Designing an antibody against acylphosphatase

This site on acylphosphatase poses a problem of mixed chemistry. Basic and acidic side chains sit side by side, among hydrophobic groups and exposed backbone, on a surface built from strands, loops and the end of a helix. An antibody has to accommodate them all at once.

Target sequence: MSAARRLKSVDYEVFGRVQGVCFRMYTEDEARKIGVVGWVKNTSKGTVTGQVQGPEEKVNSMMSWLSKVGSPSSRIDRTNFSNEKIISQLDYSNFSIRY

Starting antibody Fv: VH: EVQLVESGGGLVQPGGSLRLSCAASGFDSDFYYGNWVRQAPGKGLEWVGEINIKIKGYTTHYAESVKGRFTISRDDSKNSLYLQMNSLKTEDTAVYYCARLYFEMIPSTNGYVRTIPWGQGTTVTVSS VL: DIVMTQTPLSLSVTPGQPASISCKSSQSLLTSGGYSDLNWVLQKPGQSPQRLIYEASNRASGVPDRFSGSGSGTDFTLKISRVEAEDVGVYYCMQDLNYLTFGQGTKLEIK

In silico complex, binder last:
Amino acid sequence: MSAARRLKSVDYEVFGRVQGVCFRMYTEDEARKIGVVGWVKNTSKGTVTGQVQGPEEKVNSMMSWLSKVGSPSSRIDRTNFSNEKIISQLDYSNFSIRY
Amino acid sequence: EVQLVESGGGLVQPGGSLRLSCAASGFDSDFYYGNWVRQAPGKGLEWVGEINIKIKGYTTHYAESVKGRFTISRDDSKNSLYLQMNSLKTEDTAVYYCARLYFEMIPSTNGYVRTIPWGQGTTVTVSS
Amino acid sequence: DIVMTQTPLSLSVTPGQPASISCKSSQSLLTSGGYSDLNWVLQKPGQSPQRLIYEASNRASGVPDRFSGSGSGTDFTLKISRVEAEDVGVYYCMQDLNYLTFGQGTKLEIK
Repeated sequence: MSAARRLKSVDYEVFGRVQGVCFRMYTEDEARKIGVVGWVKNTSKGTVTGQVQGPEEKVNSMMSWLSKVGSPSSRIDRTNFSNEKIISQLDYSNFSIRY
Repeated sequence: EVQLVESGGGLVQPGGSLRLSCAASGFDSDFYYGNWVRQAPGKGLEWVGEINIKIKGYTTHYAESVKGRFTISRDDSKNSLYLQMNSLKTEDTAVYYCARLYFEMIPSTNGYVRTIPWGQGTTVTVSS
Repeated sequence: DIVMTQTPLSLSVTPGQPASISCKSSQSLLTSGGYSDLNWVLQKPGQSPQRLIYEASNRASGVPDRFSGSGSGTDFTLKISRVEAEDVGVYYCMQDLNYLTFGQGTKLEIK
């Protein structure tokens, strides 16, 4: 009998007023509160992108935050997800900001 | 489907007060920003103001024409949006709509995009 | 404030013919990723506004494909490839980059 939690990985890109609003710092904080790993960075086209991994229900919670909440000063217009898949192990030990 | 129902409109004298309500119903209770928009008889649409969500401090912003006289509030436990209108003027005569920000799922990306569903409107008449 | 200017303000169209409405903003509505925060709404007679187009070119759920939006930055167009009787009403462009502002509206009538 399997009772093990399924691990999920997803890539994301967040659009809107999402740079210059501490978005990456709040993303890192939220990821740690939820209990997911991965990374976040700014792009040259003004978006915020990254990857999140963890137990499926926790990744889904993080996806909701990335879609509907964001940092206090941000204004999210759209969030796209890609490469959503079940994984056998985590690729990261923490959640980090990339530059 | 999300539905928005405004209420509280009526006839009021200049200088008077009125409180409008907007109740939301539907399967997704995660409304984001709340907006009031009005339309004077025979005229176009005019934004009145917005209120943000709890985690962002319930901050409010208003059109210059109503600043200082109107106050937007919300009660998330009742999924309701309110407009308190004071010091009413004849120019405030309009149909008032609530328009609440909603995130619509995008099937092709499994993501979300901002949309703004509209209510049916409630009529406010300010006259002597 | 971002000022939205629509042309024409009134349009009378023979059924089955195309229609085109222009909207110009006083400031660029371009956001990250190349999207523009420009919407088209229709207010049919006696009804509340309903959204037709978001992000300048994306049709809202349930909107017929005869409606199309185009443009970016400051100049936008709504086209109806083949006007039907149910399309009558007032069309507004609306920006949602900085709060909400609306064009003056374009009244579409059937000839």

All structures and outcomes here are computed predictions, and experiments might show something different. Numbering runs sequentially along each chain rather than by an antibody scheme. Binder residues and changes are marked VH or VL, and other residues are the target's. Each trial modifies the current lead, initially the starting design, and its changes carry forward only if it takes the lead.

1. Problem: VH D28 forms a salt bridge with K68, and VL L97 grazes R75. Does VH D28G + VL L97N enhance predicted affinity? Solution: No, it is diminished. No reliable pose emerges, so the lost charge pairing is only a possible cause.

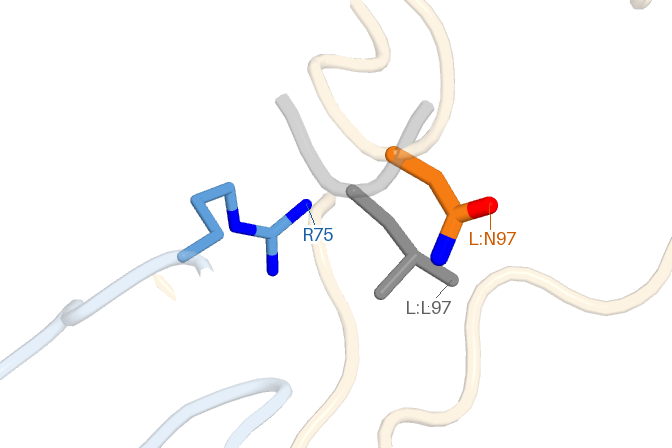
VL L97N is shown near R75, with the old side chain gray, the new one orange and the target blue. These views use one predicted model apiece and draw its polar contacts as dashes; the text counts only contacts that most of the models share.

2. Problem: In CDR-H3, VH F103 rests against K68 and I76, VH T109 brushes N80 and F81, and VH Y112 contacts S67 and K68 while pairing backbones with T79. Does predicted binding go down after VH F103L+T109L+Y112H? Solution: Yes, sharply. The complex becomes uncertain, perhaps because smaller side chains cover the helix end poorly.

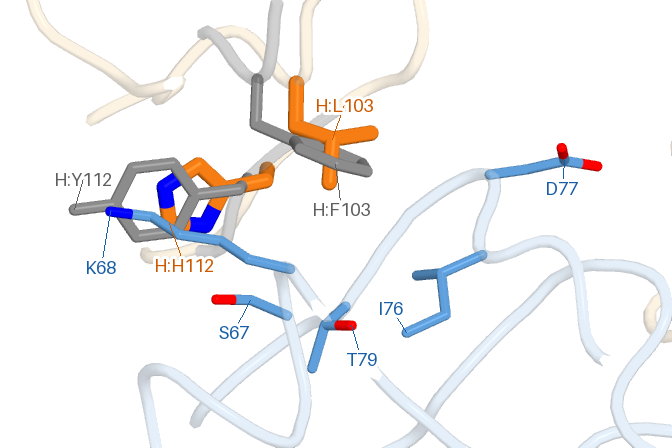
VH Y112H+F103L is shown with S67, K68, I76, D77 and T79.

3. Problem: VH I55 touches V69, VH F103 meets K68 and I76, and VH R114 makes a salt bridge with D77. What is the verdict on VH I55L+F103D+R114D? Solution: Strongly detrimental in the prediction. No dependable arrangement is found, though repulsion between the new aspartates and D77 is plausible.

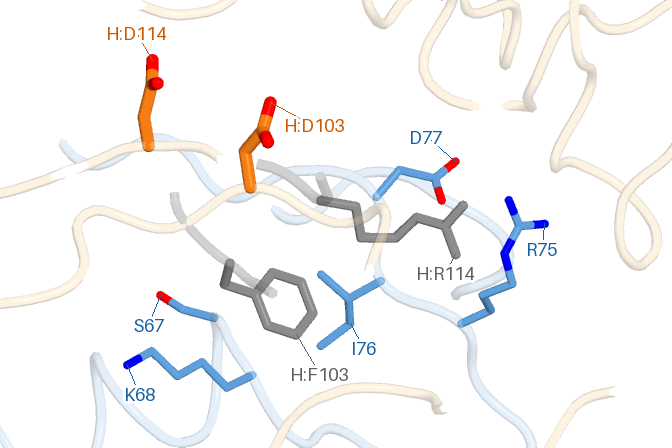
VH R114D+F103D is overlaid on the earlier pose, beside K68, R75, I76 and D77.

4. Problem: VH I106 has no lasting target contact, VH T109 skims N80 and F81, and VL G33 pairs backbones with K45. Does VH I106G+T109N + VL G33A weaken the modelled interaction? Solution: Yes, greatly. The pose is unresolved. Adding or removing glycine may alter the shapes these loops prefer.

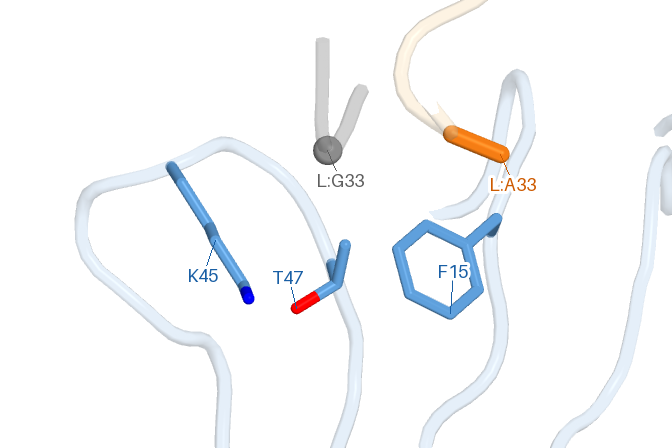
VL G33A appears with F15, K45 and T47.

5. Problem: VH Y33, in CDR-H1, lightly touches S74 and R75. How would you characterise VH Y33R? Solution: Predicted binding is severely impaired. The new contacts cannot be trusted, but replacing a ring with a positive charge near R75 may cause repulsion.

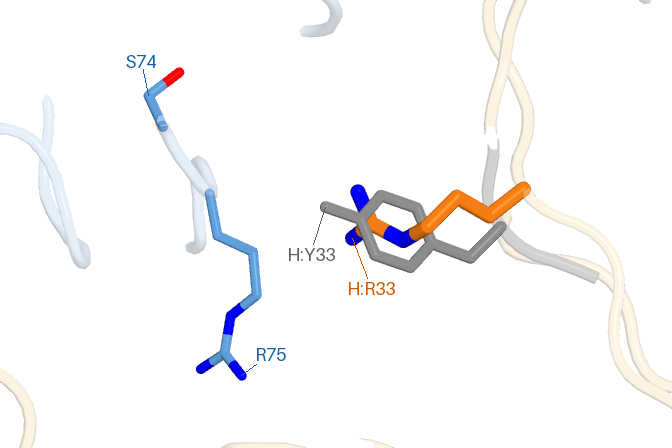
VH Y33R appears beside S74 and R75.

6. Problem: VH G111, in CDR-H3, just reaches T79 and F81. Is the target expected to be bound less tightly after VH G111T? Solution: No, far more tightly, and this becomes the current lead. Threonine lies against R78 and N80 and hydrogen-bonds to N80, probably steadying the loop along the strand. VH T109 gains a backbone hydrogen bond to N80, VH Y112 reaches F81, and VH F31 replaces VH Y32 against K68.

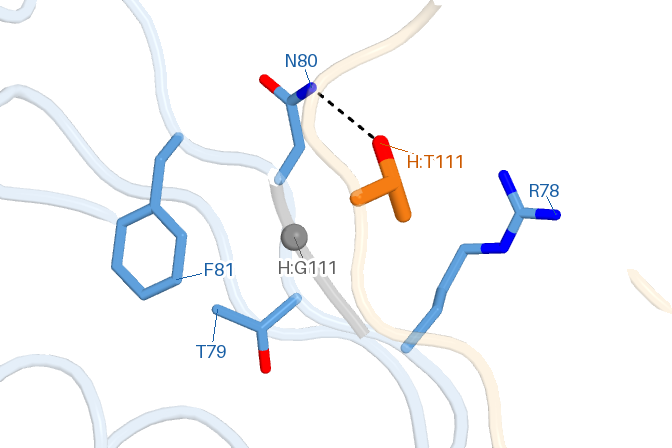
VH G111T is shown with R78, T79, N80 and F81.

7. Problem: VH F31 covers K68 and V69, VH F103 meets K68 and I76, and VL E55 forms a salt bridge with R78. Does VH F31V+F103S + VL E55R enhance predicted affinity? Solution: No, it is greatly diminished. The placement is uncertain, with lost aromatic surface and repulsion from R78 both plausible causes.

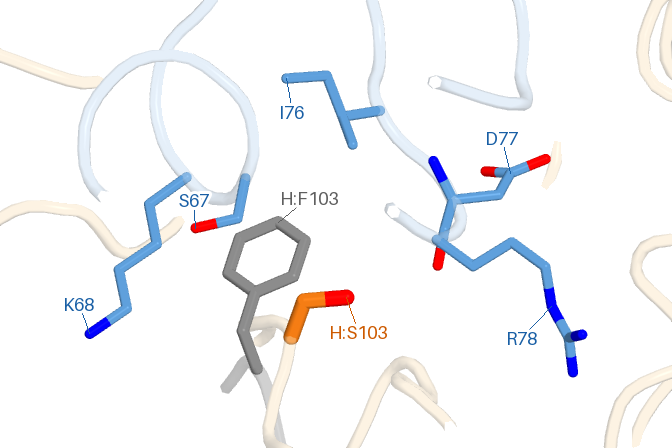
VH F103S is overlaid on the earlier pose, near S67, K68 and I76.

8. Problem: In CDR-L1, VL Y35 contacts F15 and R78, while VL D37 forms a salt bridge with R75 but sits near D77. Does predicted binding fall after VL Y35V+D37L? Solution: No, it rises greatly, giving a new lead. Valine retains contact with R78, and leucine settles against D77. VH Y33 now rests on R75, and VH R114 trades its backbone pairing with D77 for a hydrogen bond to the I76 backbone. Relief of repulsion between acids may contribute, though neither change is isolated.

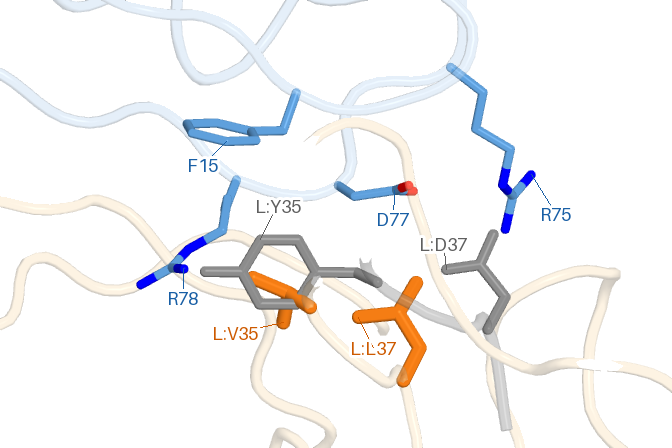
VL Y35V+D37L is shown with F15, R75, D77 and R78.

9. Problem: VH K56 hydrogen-bonds to the V69 and S74 backbone, VH F103 contacts K68, I76 and D77, and VL G33 grazes F15, K45 and T47. What is the verdict on VH K56R+F103Y + VL G33D? Solution: Strongly detrimental, as modelled. The larger residues may crowd the site, but there is no credible pose to check.

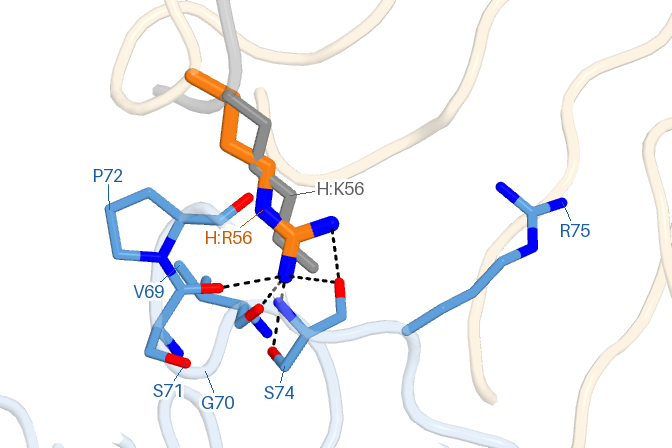
VH K56R appears with V69, S71, P72 and S74.

10. Problem: VH F31 covers K68 and V69, and VH R114 engages D77 and the I76 backbone. Does VH F31N+R114Y weaken the predicted interaction? Solution: Yes, greatly. The geometry is unsettled. Losing both hydrophobic cover and a salt bridge could account for the drop.

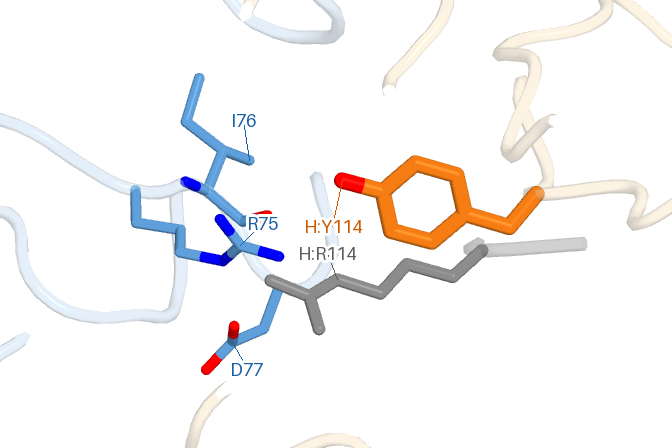
VH R114Y is overlaid on the earlier pose, beside R75, I76 and D77.

11. Problem: VH I53 brushes K68 and V69, while VL S32 touches G46 and hydrogen-bonds to the G16 backbone. How would you characterise VH I53R + VL S32R? Solution: Computed binding is severely impaired. No convincing complex forms, perhaps because long cations fit poorly near K68 and K45.

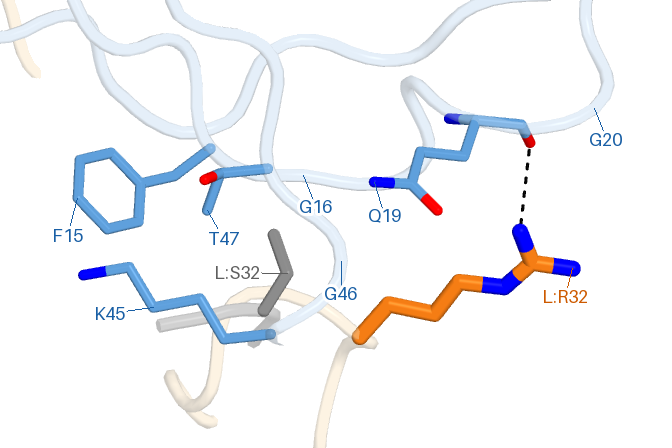
VL S32R is shown with F15, G16, K45 and G46.

12. Problem: VH I55 touches V69, VH F103 contacts K68, I76 and D77, and VL V35 meets R78. Is the target expected to be bound less tightly after VH I55A+F103N + VL V35Y? Solution: No, more tightly, so these changes carry forward. Asparagine hydrogen-bonds to the S67 and I76 backbone, the restored tyrosine spans F15 and R78, and alanine scarcely reaches V69. Together, the gains seem to outweigh the lost packing.

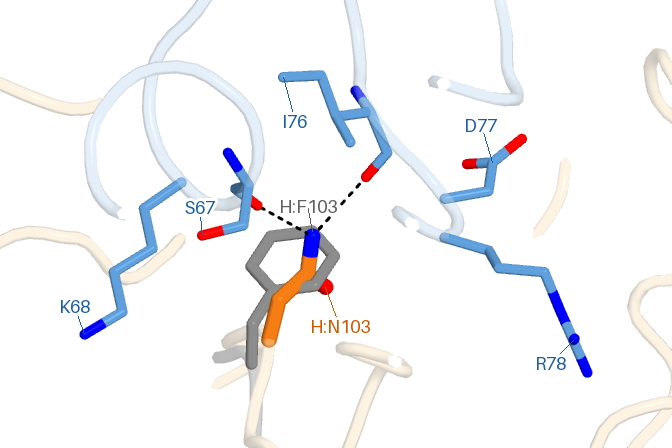
VH F103N appears with S67, K68, I76 and D77.

13. Problem: VH Y112 contacts S67, K68 and F81 and pairs backbones with T79, while VL L37 rests against D77. Does VH Y112L + VL L37D enhance predicted affinity? Solution: No, it is diminished. VH L112 keeps the same partners, but VL D37 again puts an acid beside D77. That fits the repulsion suggested in trial 8, although the lost ring may also matter.

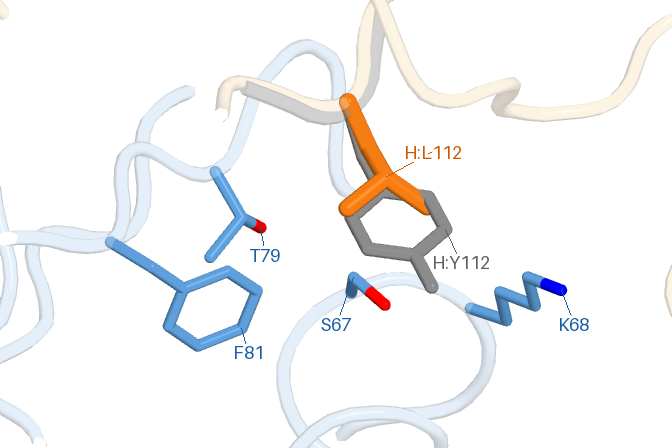
VH Y112L is shown with S67, K68, T79 and F81.

14. Problem: VH K56 hydrogen-bonds to V69 and S74, VH N110 to F81 and E84, and VL S32 to G16. Does modelled binding go down after VH K56F+N110I + VL S32H? Solution: Yes, steeply. Phenylalanine touches V69, S71 and P72, isoleucine meets F81 and E84, and histidine meets K45 and G46. The old hydrogen bonds vanish, as do those to N80, suggesting that packing cannot replace them.

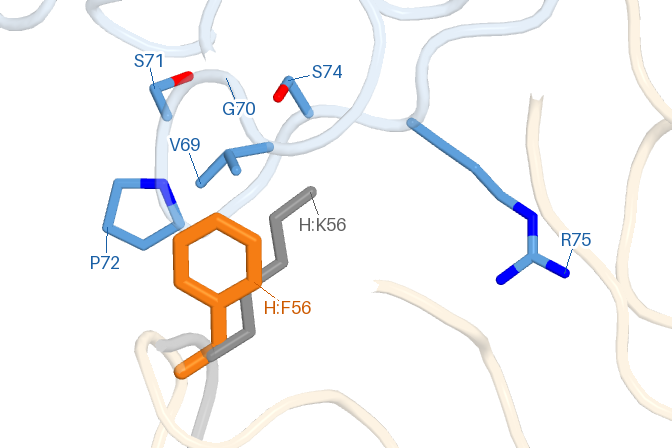
VH K56F appears with V69, S71, P72 and S74.

15. Problem: VH V113 lies against R78, VL T31 hydrogen-bonds to D77, and VL L37 also touches D77. What is the verdict on VH V113E + VL T31R+L37Y? Solution: Strongly detrimental in the prediction. Glutamate forms a salt bridge with R78, arginine forms one with D77, and tyrosine stays against D77. VH T109 loses its bond to N80, but the contacts do not explain so large a drop.

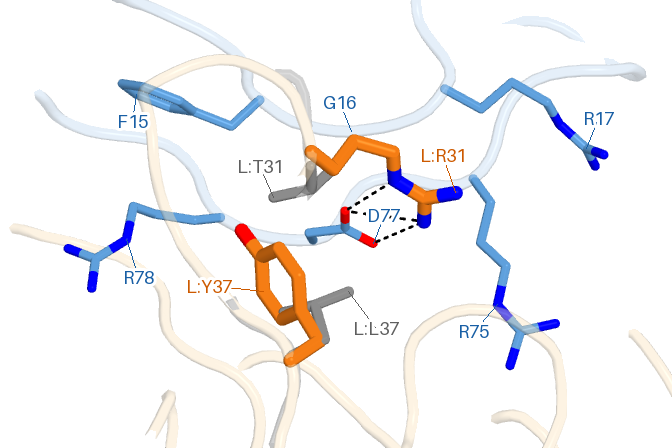
VL T31R+L37Y is shown with G16, R17, D77 and R78.

16. Problem: VH Y112 contacts S67, K68, T79 and F81, VL Y35 spans F15 and R78, and VL E55 pairs with R78. Does VH Y112S + VL Y35D+E55D weaken the computed interaction? Solution: Yes, greatly. Serine keeps the backbone pairing with T79, and VL D35 makes a salt bridge with R78, while the shorter VL D55 loses contact. The new bridge probably cannot repay the loss of the old one and both rings.

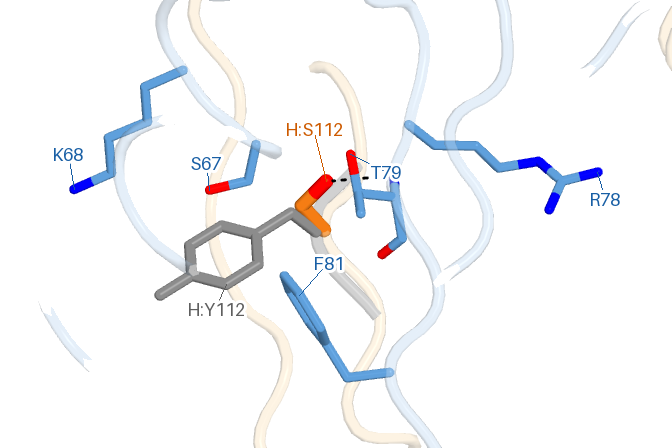
VH Y112S appears with S67, K68, T79 and F81.

17. Problem: VH K56 bonds to the V69 and S74 backbone, VH S108 has no stable partner, and VH T109 makes a backbone hydrogen bond to N80. How would you characterise VH K56R+S108E+T109S? Solution: Predicted binding is impaired. Arginine adds hydrogen bonds to S71 and S74, glutamate finds no partner, and serine only skims N80 and F81. The lost N80 bond may outweigh the additions.

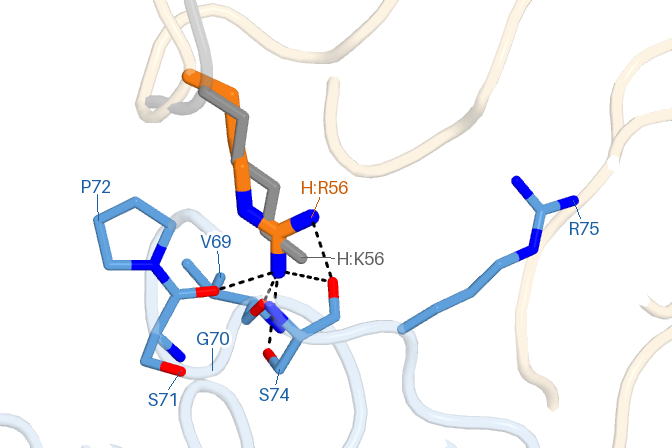
VH K56R is shown beside V69, S71, P72 and S74.

18. Problem: VH K56 engages V69, P72 and S74, and VL Y35 rests against F15 and R78. Is the target expected to be bound less tightly after VH K56R + VL Y35K? Solution: Yes, less tightly. Arginine bonds to the backbone of S71 instead of S74. Lysine gives up the ring's packing and brings positive charge near R78, a likely penalty, though either change could contribute.

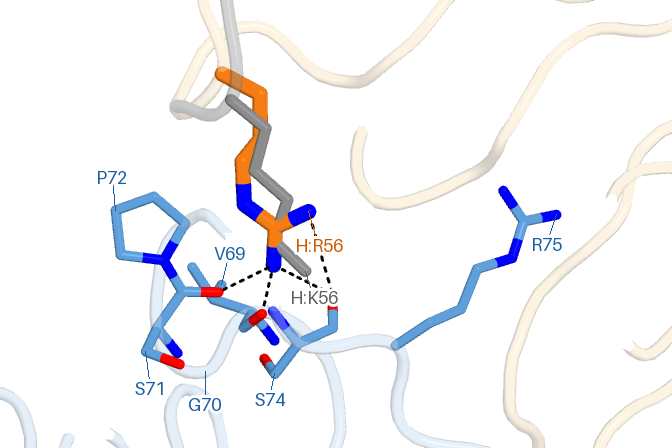
VH K56R appears near V69, S71, P72 and S74.

The best design in this ranked series comes from trial 12. It differs from the start by VH I55A+F103N+G111T + VL D37L and is predicted to bind far better, with a confidently modelled interface.

Final sequence: VH: EVQLVESGGGLVQPGGSLRLSCAASGFDSDFYYGNWVRQAPGKGLEWVGEINIKAKGYTTHYAESVKGRFTISRDDSKNSLYLQMNSLKTEDTAVYYCARLYNEMIPSTNTYVRTIPWGQGTTVTVSS VL: DIVMTQTPLSLSVTPGQPASISCKSSQSLLTSGGYSLLNWVLQKPGQSPQRLIYEASNRASGVPDRFSGSGSGTDFTLKISRVEAEDVGVYYCMQDLNYLTFGQGTKLEIK

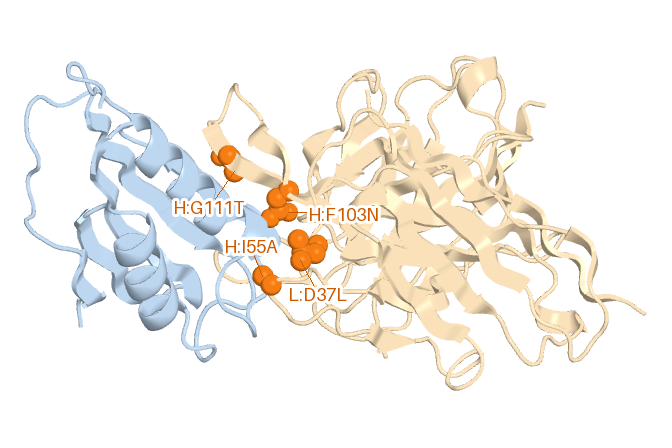
The whole final complex shows the target in pale blue, the binder in pale orange and side chains differing from the start as orange spheres.

The predictions favor a CDR-H3 that follows the target's strand from I76 to F81. Threonine at VH 111 has the clearest support, since it is tested alone. Around it, VH N110 hydrogen-bonds to F81 and E84, VH Y112 combines aromatic packing with backbone pairing, and VH R114 answers the charge of D77. Asparagine at VH 103 suits the exposed backbone, although its benefit is never isolated.

Near the helix, the favored design places hydrophobic VH F31 and VH I53 against V69, with VH K56 donating hydrogen bonds to backbone. R75 meets a ring and an acid in VH Y33 and VH E50, as does R78 in VL Y35 and VL E55. Small residues at VL 32 and VL 33 fit beside G16 and K45, and neutral leucine at VL 37 sits against D77.

The predictions disfavor arginine at VH 33. On the less certain evidence of combined changes, they also disfavor acids beside D77, cations beside R78, and bulk in place of hydrogen bonds. An added salt bridge is no guarantee of tighter predicted binding.